The binder covered a largely nonpolar surface of an ester cyclase from Actinomycetota, made up of a helix, neighbouring strands and several loops. The binder was a nanobody (VHH) of 121 residues. All structures and binding outcomes described here were computed, not measured experimentally.

Target sequence: MSLENNKALIRRLFEEVLPAGDPAAVPELVAPDFVDHNPLPGQIAGVDGIGYVVSTLHTAYPDLRFTVDDLVAEADRVVIRWTMRGTNTGPMFGQPPTGQSVEQTAIVIFGIAGGKIAERWASFSPRAG

Starting nanobody: EVQLVESGGGLVQPGGSLRLSCAASGSISSFGRMAWYRQAPGKGRELVAGILFGFLTQYADSVKGRFTISRDNAKNTLYLQMNSLRPEDTAVYYCAFFGYDPSTGSDIAYWGQGTLVTVSS

Structure prediction before any mutation:
Amino acid sequence: MSLENNKALIRRLFEEVLPAGDPAAVPELVAPDFVDHNPLPGQIAGVDGIGYVVSTLHTAYPDLRFTVDDLVAEADRVVIRWTMRGTNTGPMFGQPPTGQSVEQTAIVIFGIAGGKIAERWASFSPRAG
Amino acid sequence: EVQLVESGGGLVQPGGSLRLSCAASGSISSFGRMAWYRQAPGKGRELVAGILFGFLTQYADSVKGRFTISRDNAKNTLYLQMNSLRPEDTAVYYCAFFGYDPSTGSDIAYWGQGTLVTVSS
């Protein structure tokens, strides 16, 4: 197990895979038995759910990008603090784009197993409420 | 099949606060967007605030810093905390859900019936 390899996996997810918006790339980084400990209500389990989110976000925000603000690894854990930015210039669930920009920050803990992301815990930064 | 029911509207003085609630009755995919819209008399319906996938929030410029959209852990209730209310915030407020139904291959939209907010000096 290499802490640098684990950090590189998470950095690639946020800097390359998510901005590219290709759900077919997700299984390269994420284990098929992936567990989200902070799931959205009714979230599609596993890799398929991540792929759906990736595709939807990229469609609505074609310029979607992440800044890796902090990246810390210990044992089989990686902790990332990121800032996501984009402008809603694409459609979202059949609704026209709003033209509004977004900026969202979060702290996420990932568990790594077999060289892939196996689990996560997420906390989004307070956004007034 | 799905109904969105808003509550919490009322009469309030300028500078006051209200908290709107939107309860969903029925099955809603969490992989969607929930939002508050408002419509003042004689005007079009406008976005107030939205939350995509339970985390990505948007706000109209006119309400930034005063309104907060949130969703509670029970998962089918949307909130709008409205602070520092102004007369121009007077409108009927609507809860909405937008999503995708994979069984029909179609976008879906559900709207509530609205709750009136009056900000009056």

Residues are numbered sequentially along each chain, not by an antibody scheme. At the start, the nanobody's CDR1 lay against the target's L40–I44 loop and helix residues Y52 and V53. CDR2 reached from that helix to the strands bearing M84 and Q104, while CDR3 met the target's M92–Q95 loop. Each variant was made from, and compared with, the best design so far.

## Variant 1: F53A

F53A ranked far lower than the starting design. The CDR2 phenylalanine had rested against the target's L40, Y52, V53, T56, L57 and F93, and with alanine no reliable binding pose emerged. A lone methyl group probably left too much of this hydrophobic patch uncovered.

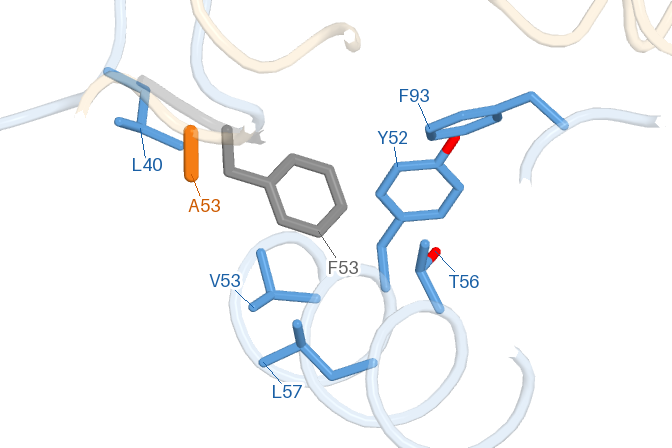
F53A laid onto the earlier pose near target Y52, V53, L57 and F93, with the old side chain gray, the new one orange and target residues blue. In every panel, a dashed line is a polar contact in that particular model; the text counts only contacts that most of the models share.

## Variant 2: Y59P

Y59P was expected to reduce affinity. The CDR2 tyrosine had only grazed target Q100, R127 and A128, and proline was just as peripheral, near Q100 and G129. Farther away, binder F31 lost target L40, Q43 and I44. Proline restricts the backbone and lacks an amide hydrogen, so it may have shifted how the nanobody sat.

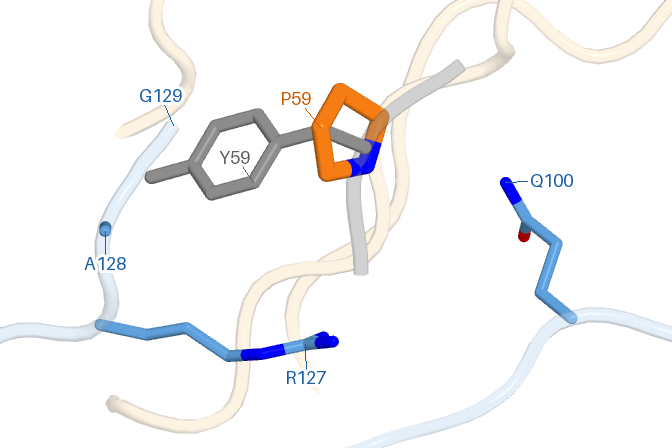
Y59P beside target Q100, R127, A128 and G129.

## Variant 3: D107Q

D107Q left the ranking about the same and was not kept. Like the aspartate, glutamine at this CDR3 position touched target F93 and hydrogen-bonded to the backbone of G94, though it packed less against G94. The negative charge appeared dispensable.

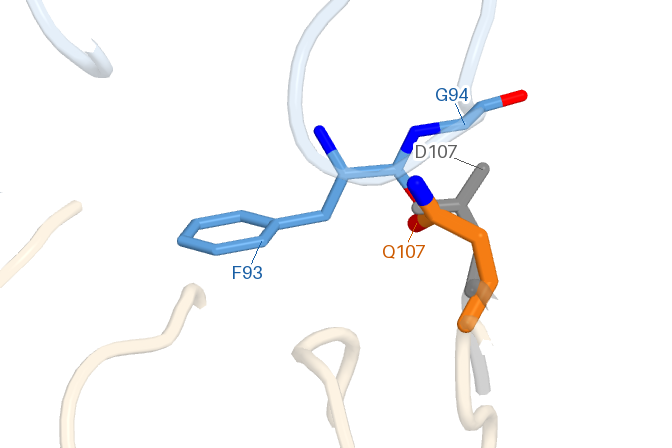
D107Q with target F93 and G94.

## Variant 4: F31I + L52K + F55S

Together, F31I + L52K + F55S ranked far lower, and the complex could not be modelled with confidence. In CDR1, F31 had covered the target's L40 loop and nearby helix. In CDR2, L52 had met target M92 and F93, and F55 had met Q104 and F124. Putting a charge against nonpolar residues while removing two aromatic rings was plausibly costly, but the individual effects could not be separated.

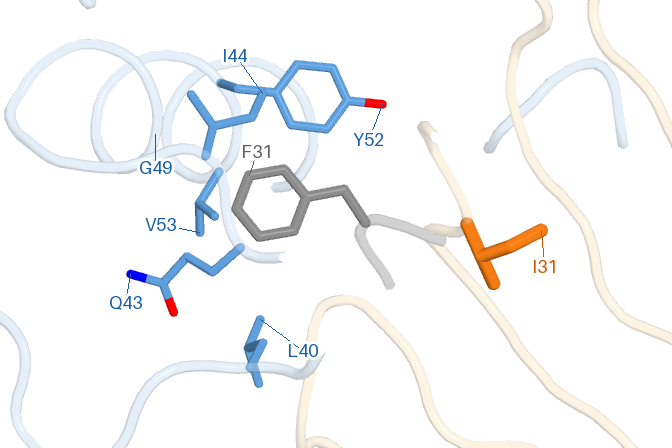
F31I laid onto the earlier pose, among target L40, Q43, I44, Y52 and V53.

## Variant 5: G54R

Predicted affinity fell with G54R. The CDR2 glycine had made no consistent target contact. Arginine reached target P41, but binder F31 lost target I44 and binder F53 lost target Y52. The long side chain may have displaced its neighbours from more useful positions.

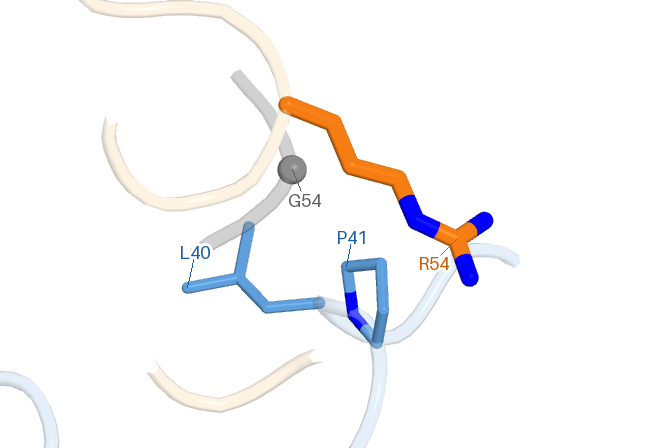
G54R next to target L40 and P41.

## Variant 6: F31M + G32R + L52F

F31M + G32R + L52F was expected to reduce affinity sharply. No dependable pose was found to replace the one in which F31 covered the target's L40 loop, CDR1 residue G32 skimmed target F93, and L52 lay against M92 and F93. Two larger side chains near F93 could have crowded the site, although no single mutation could be blamed.

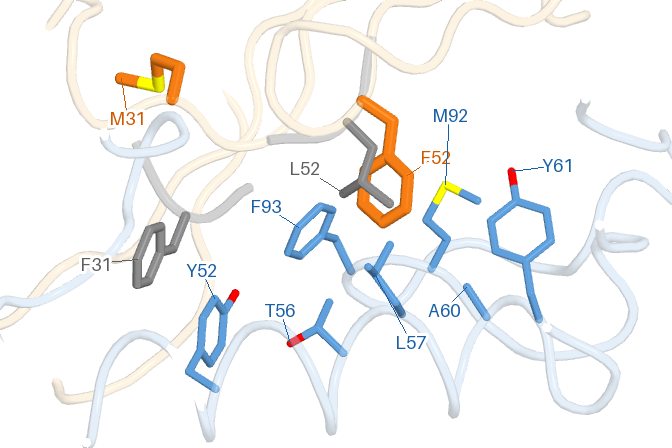
L52F and F31M, with target Y52, T56, L57, Y61, M92 and F93.

## Variant 7: F31I + F55W + I108Y

F31I + F55W + I108Y ranked higher and became the best design so far. Tryptophan at 55 kept target Q104 and F124 and extended to W82 and M84, a strand surface well suited to a broad ring system. Isoleucine at 31 gave up the phenylalanine's extensive packing and only brushed target L40 and P41. CDR3 position 108 had no steady contact before or after.

Elsewhere, binder S30 gained a backbone hydrogen bond with target G42 and binder Y100 reached target I44, while binder D107 lost its bond to G94. The tryptophan was a plausible source of the gain, but the three mutations came together.

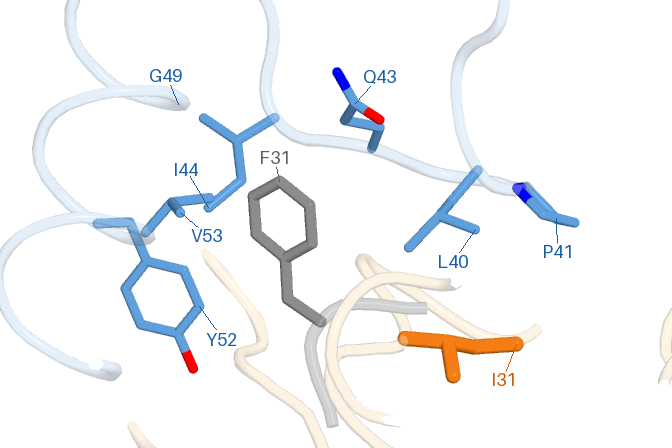
F31I near target L40, P41, I44, Y52 and V53.

## Variant 8: R33L

R33L was expected to enhance affinity, and it was carried forward. Both side chains at this CDR1 position lay against target M92 and F93, and binder Q58 regained a hydrogen bond to target Y61 seen in the starting design. Leucine probably suited the methionine and phenylalanine better because it covered them without bringing a charge out of water.

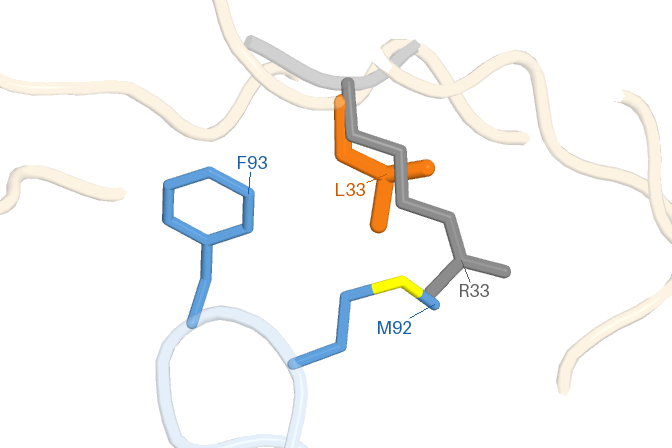
R33L against target M92 and F93.

## Variant 9: L52K + T57Q + Y59W

The CDR2 combination L52K + T57Q + Y59W ranked far lower and yielded no trustworthy pose. Beforehand, binder L52 had touched target M92 and F93, T57 had hydrogen-bonded to target Q104, and Y59 had lain along target R127–G129, bonding to the R127 backbone. As in variant 4, lysine beside a nonpolar patch was a reasonable suspect, but it was never tested alone.

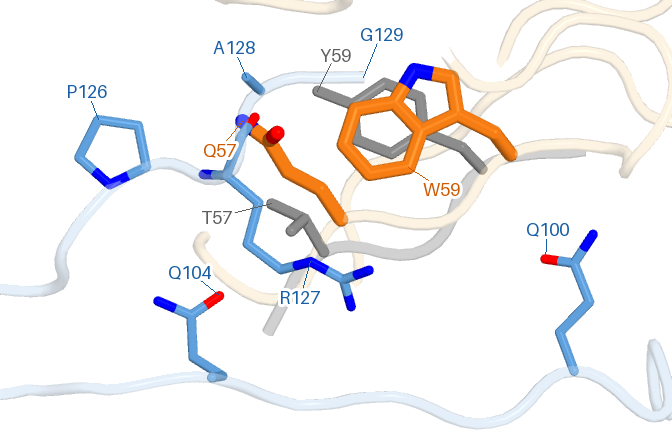
Y59W and T57Q, with target Q100, Q104 and P126–G129.

## Variant 10: S29G

Predicted affinity was essentially unchanged by S29G, so the serine stayed. Either residue at this CDR1 position made only glancing contact with target P41 and G42. Binder W55 lost a contact with target L57, at no evident cost. The serine hydroxyl seemed to contribute little.

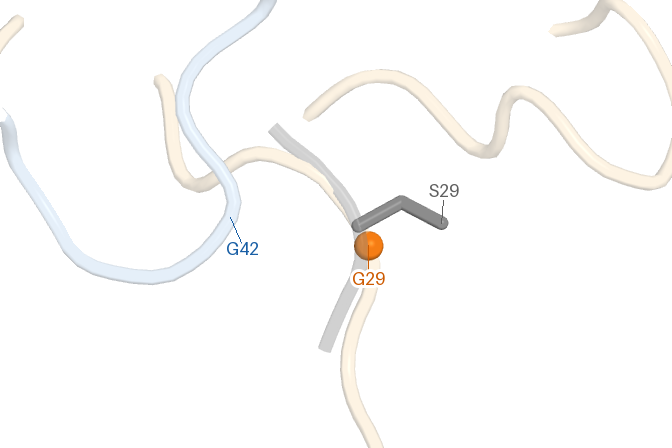
S29G beside target G42.

## Variant 11: F53L

F53L ranked higher, giving a new best design so far. Leucine touched the same target helix residues as phenylalanine had: Y52, V53, T56 and L57. The differences lay elsewhere, as binder I28 and I31 settled against target G42, I31 formed a backbone hydrogen bond with it, and binder Y100 left target I44. Leucine may have been large enough to cover the patch, unlike alanine, yet compact enough to let CDR1 come closer.

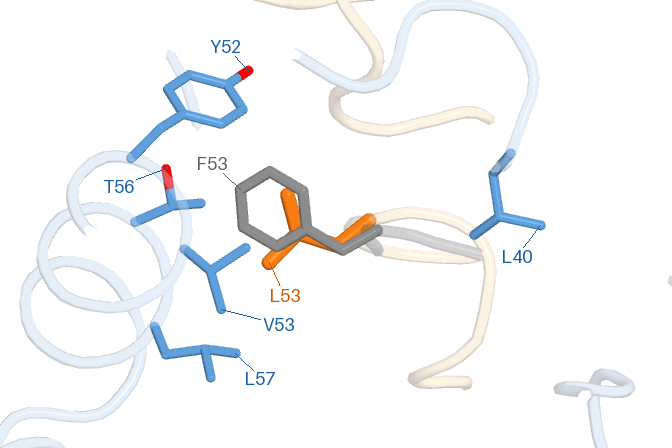
F53L among target L40, Y52, V53, T56 and L57.

## Variant 12: F98T

F98T ranked about level with the best design so far and was not adopted. The CDR3 phenylalanine had touched target F93 and Q95, whereas threonine reached only Q95. Binder L33 also lost target F93, and I28 lost G42. The contacts did not explain why these losses cost so little, but the ring was apparently not essential.

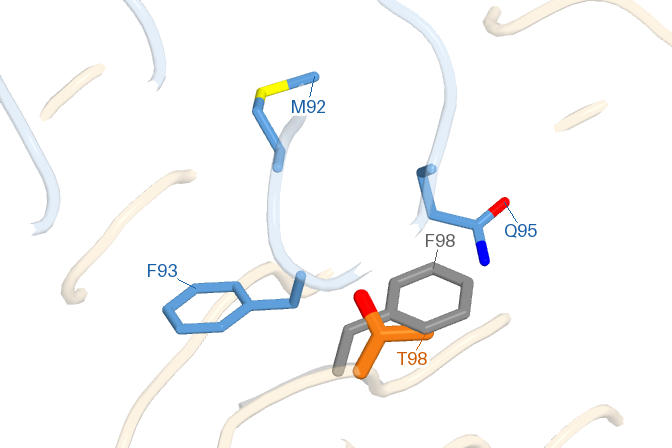
F98T near target M92, F93 and Q95.

## Variant 13: G32V + L53I + D107I

A large drop in affinity was predicted for G32V + L53I + D107I. The nanobody adopted a different pose, with residue 53 leaving the target helix for F93 and G94. Valine at 32 met target P41 and F93, where glycine had hardly touched Y52 and F93, and isoleucine at 107 added L40 and P41 to its F93 contact. These new nonpolar contacts evidently did not compensate for the original arrangement. Which mutation drove the move was unclear.

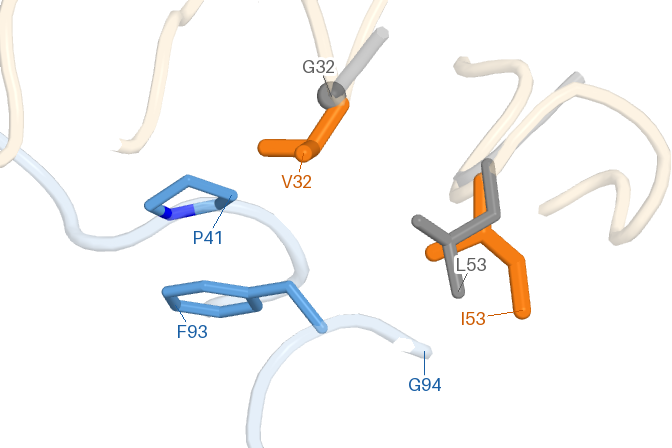
L53I and G32V with target P41, F93 and G94, the old binder laid onto the new pose.

## Variant 14: L53Y

L53Y ranked far lower. Tyrosine kept target V53, T56 and L57, lost Y52, added L40, G42 and F93, and hydrogen-bonded to T56. Binder D107 also gained a hydrogen bond to target Y52. However, CDR1 residues I28, S30 and I31 lost their respective contacts with target G42, I44 and L40. The longer, hydroxyl-tipped ring probably pushed CDR1 away, consistent with this site preferring a medium-sized nonpolar residue.

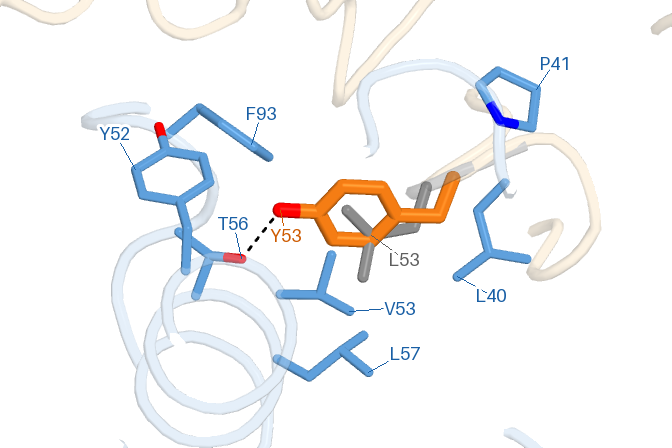
L53Y surrounded by target L40, Y52, V53, T56, L57 and F93.

## Variant 15: S30I + Q58E + F98S

S30I + Q58E + F98S was expected to reduce affinity. Isoleucine at 30 added target Y52 to the serine's I44 contact. Glutamate at CDR2 position 58 retained the hydrogen bonds to target Y61, N88 and T98 and also touched Q100 and V102, while serine at 98 scarcely reached target F93 and Q95. Binder I28 and I31 both lost target G42, including the backbone bond. That loss, or partial burial of the new charge, could have contributed, but the mutations were not tested separately.

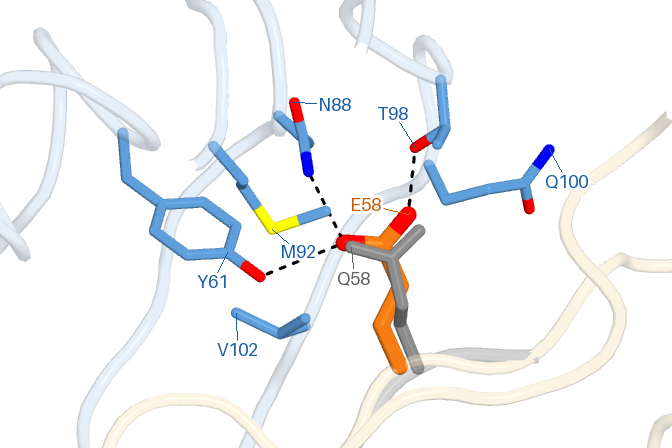
Q58E with target Y61, N88, T98, Q100 and V102.

## Variant 16: G54F

G54F ranked lower. Phenylalanine lay against target L40 and P41, where glycine had just grazed L40. CDR1 rearranged: S30 gained backbone hydrogen bonds to target G42 and Y52, but I31 lost its bond to G42 and its L40 contact, and I28 lost G42. Since arginine had also ranked lower here, the position probably needed glycine's small size or backbone freedom.

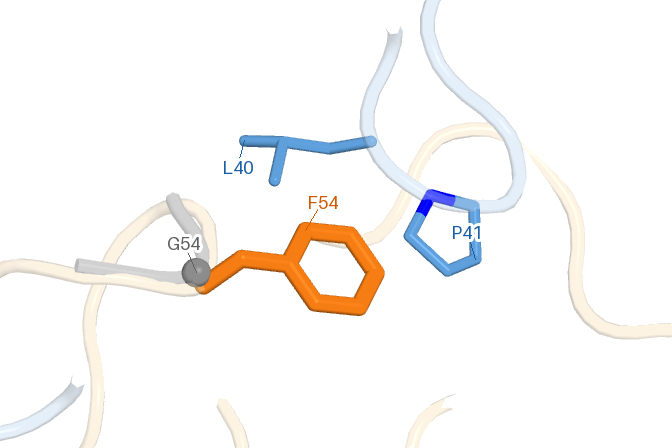
G54F against target L40 and P41.

## Variant 17: I51P

I51P was expected to reduce affinity greatly. The CDR2 isoleucine had only a faint contact with target P126, and proline had no stable one. Binder W55 gained target L40, but I28, S30 and I31 lost contacts with that same target loop. Position 51 normally helps anchor CDR2 in a nanobody's fold, so proline may have distorted the support for the binding loops.

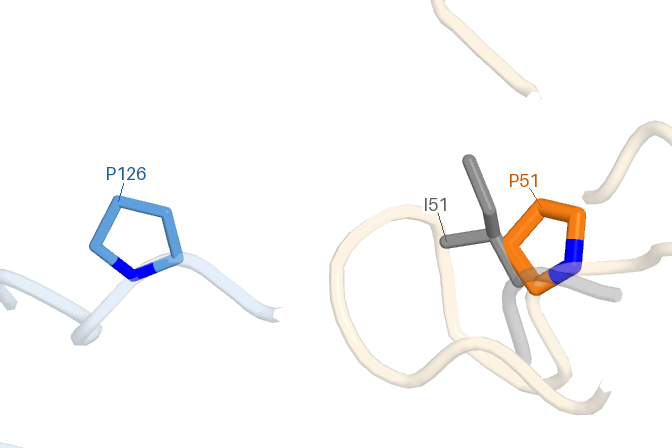
I51P near target P126.

## Variant 18: W55V

W55V ranked lower. Tryptophan had spanned target L57, W82, M84, Q104 and F124, of which valine kept only F124. Binder I28 and I31 also lost packing against target G42, and a new hydrogen bond from binder D61 to target Q100 did not make up the difference. This supported a need for a large side chain at 55, although it did not isolate tryptophan's advantage over the original phenylalanine.

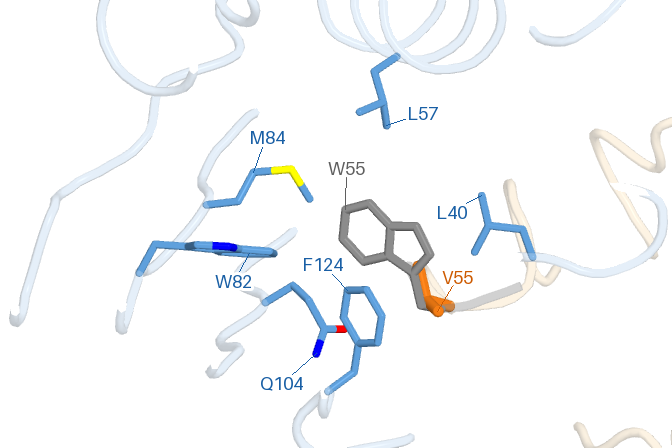
W55V with target L57, W82, M84, Q104 and F124.

## Final design and target preferences

The best design overall was variant 11, carrying F31I + R33L + F53L + F55W + I108Y. It ranked far higher than the starting nanobody, and its interface was predicted with confidence.

Final sequence: EVQLVESGGGLVQPGGSLRLSCAASGSISSIGLMAWYRQAPGKGRELVAGILLGWLTQYADSVKGRFTISRDNAKNTLYLQMNSLRPEDTAVYYCAFFGYDPSTGSDYAYWGQGTLVTVSS

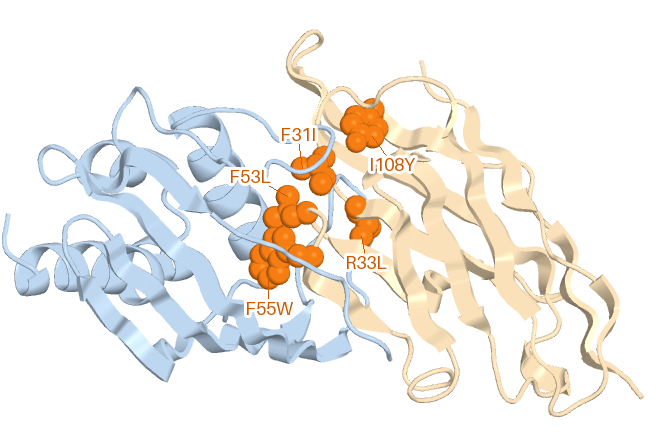
The final complex, with the target pale blue, the binder pale orange and side chains that differ from the start as orange spheres.

The predictions favored an interface centred on CDR2. Binder position 53 did best with leucine against the target's Y52–L57 helix, and position 55 with a large aromatic over target W82, M84 and F124. Leucine was preferred to arginine at binder position 33, facing target M92 and F93. Binder L52 shared that patch, L56 covered target Y61 and V102, and Q58 hydrogen-bonded to target Y61, N88 and T98, though none of these three was varied alone. CDR1 completed the interface along the target's L40–I44 loop, and lower-ranked variants often lost contacts there. Binder positions 29, 98 and 107 tolerated the single mutations tried.

The predictions disfavored alanine or tyrosine at binder position 53, bulky replacements for G54, valine at 55, proline at 51 or 59 and, less certainly, lysine at 52. Overall, they favored nonpolar side chains sized to each patch, and extra contacts were of little use when they came with a disturbed CDR1.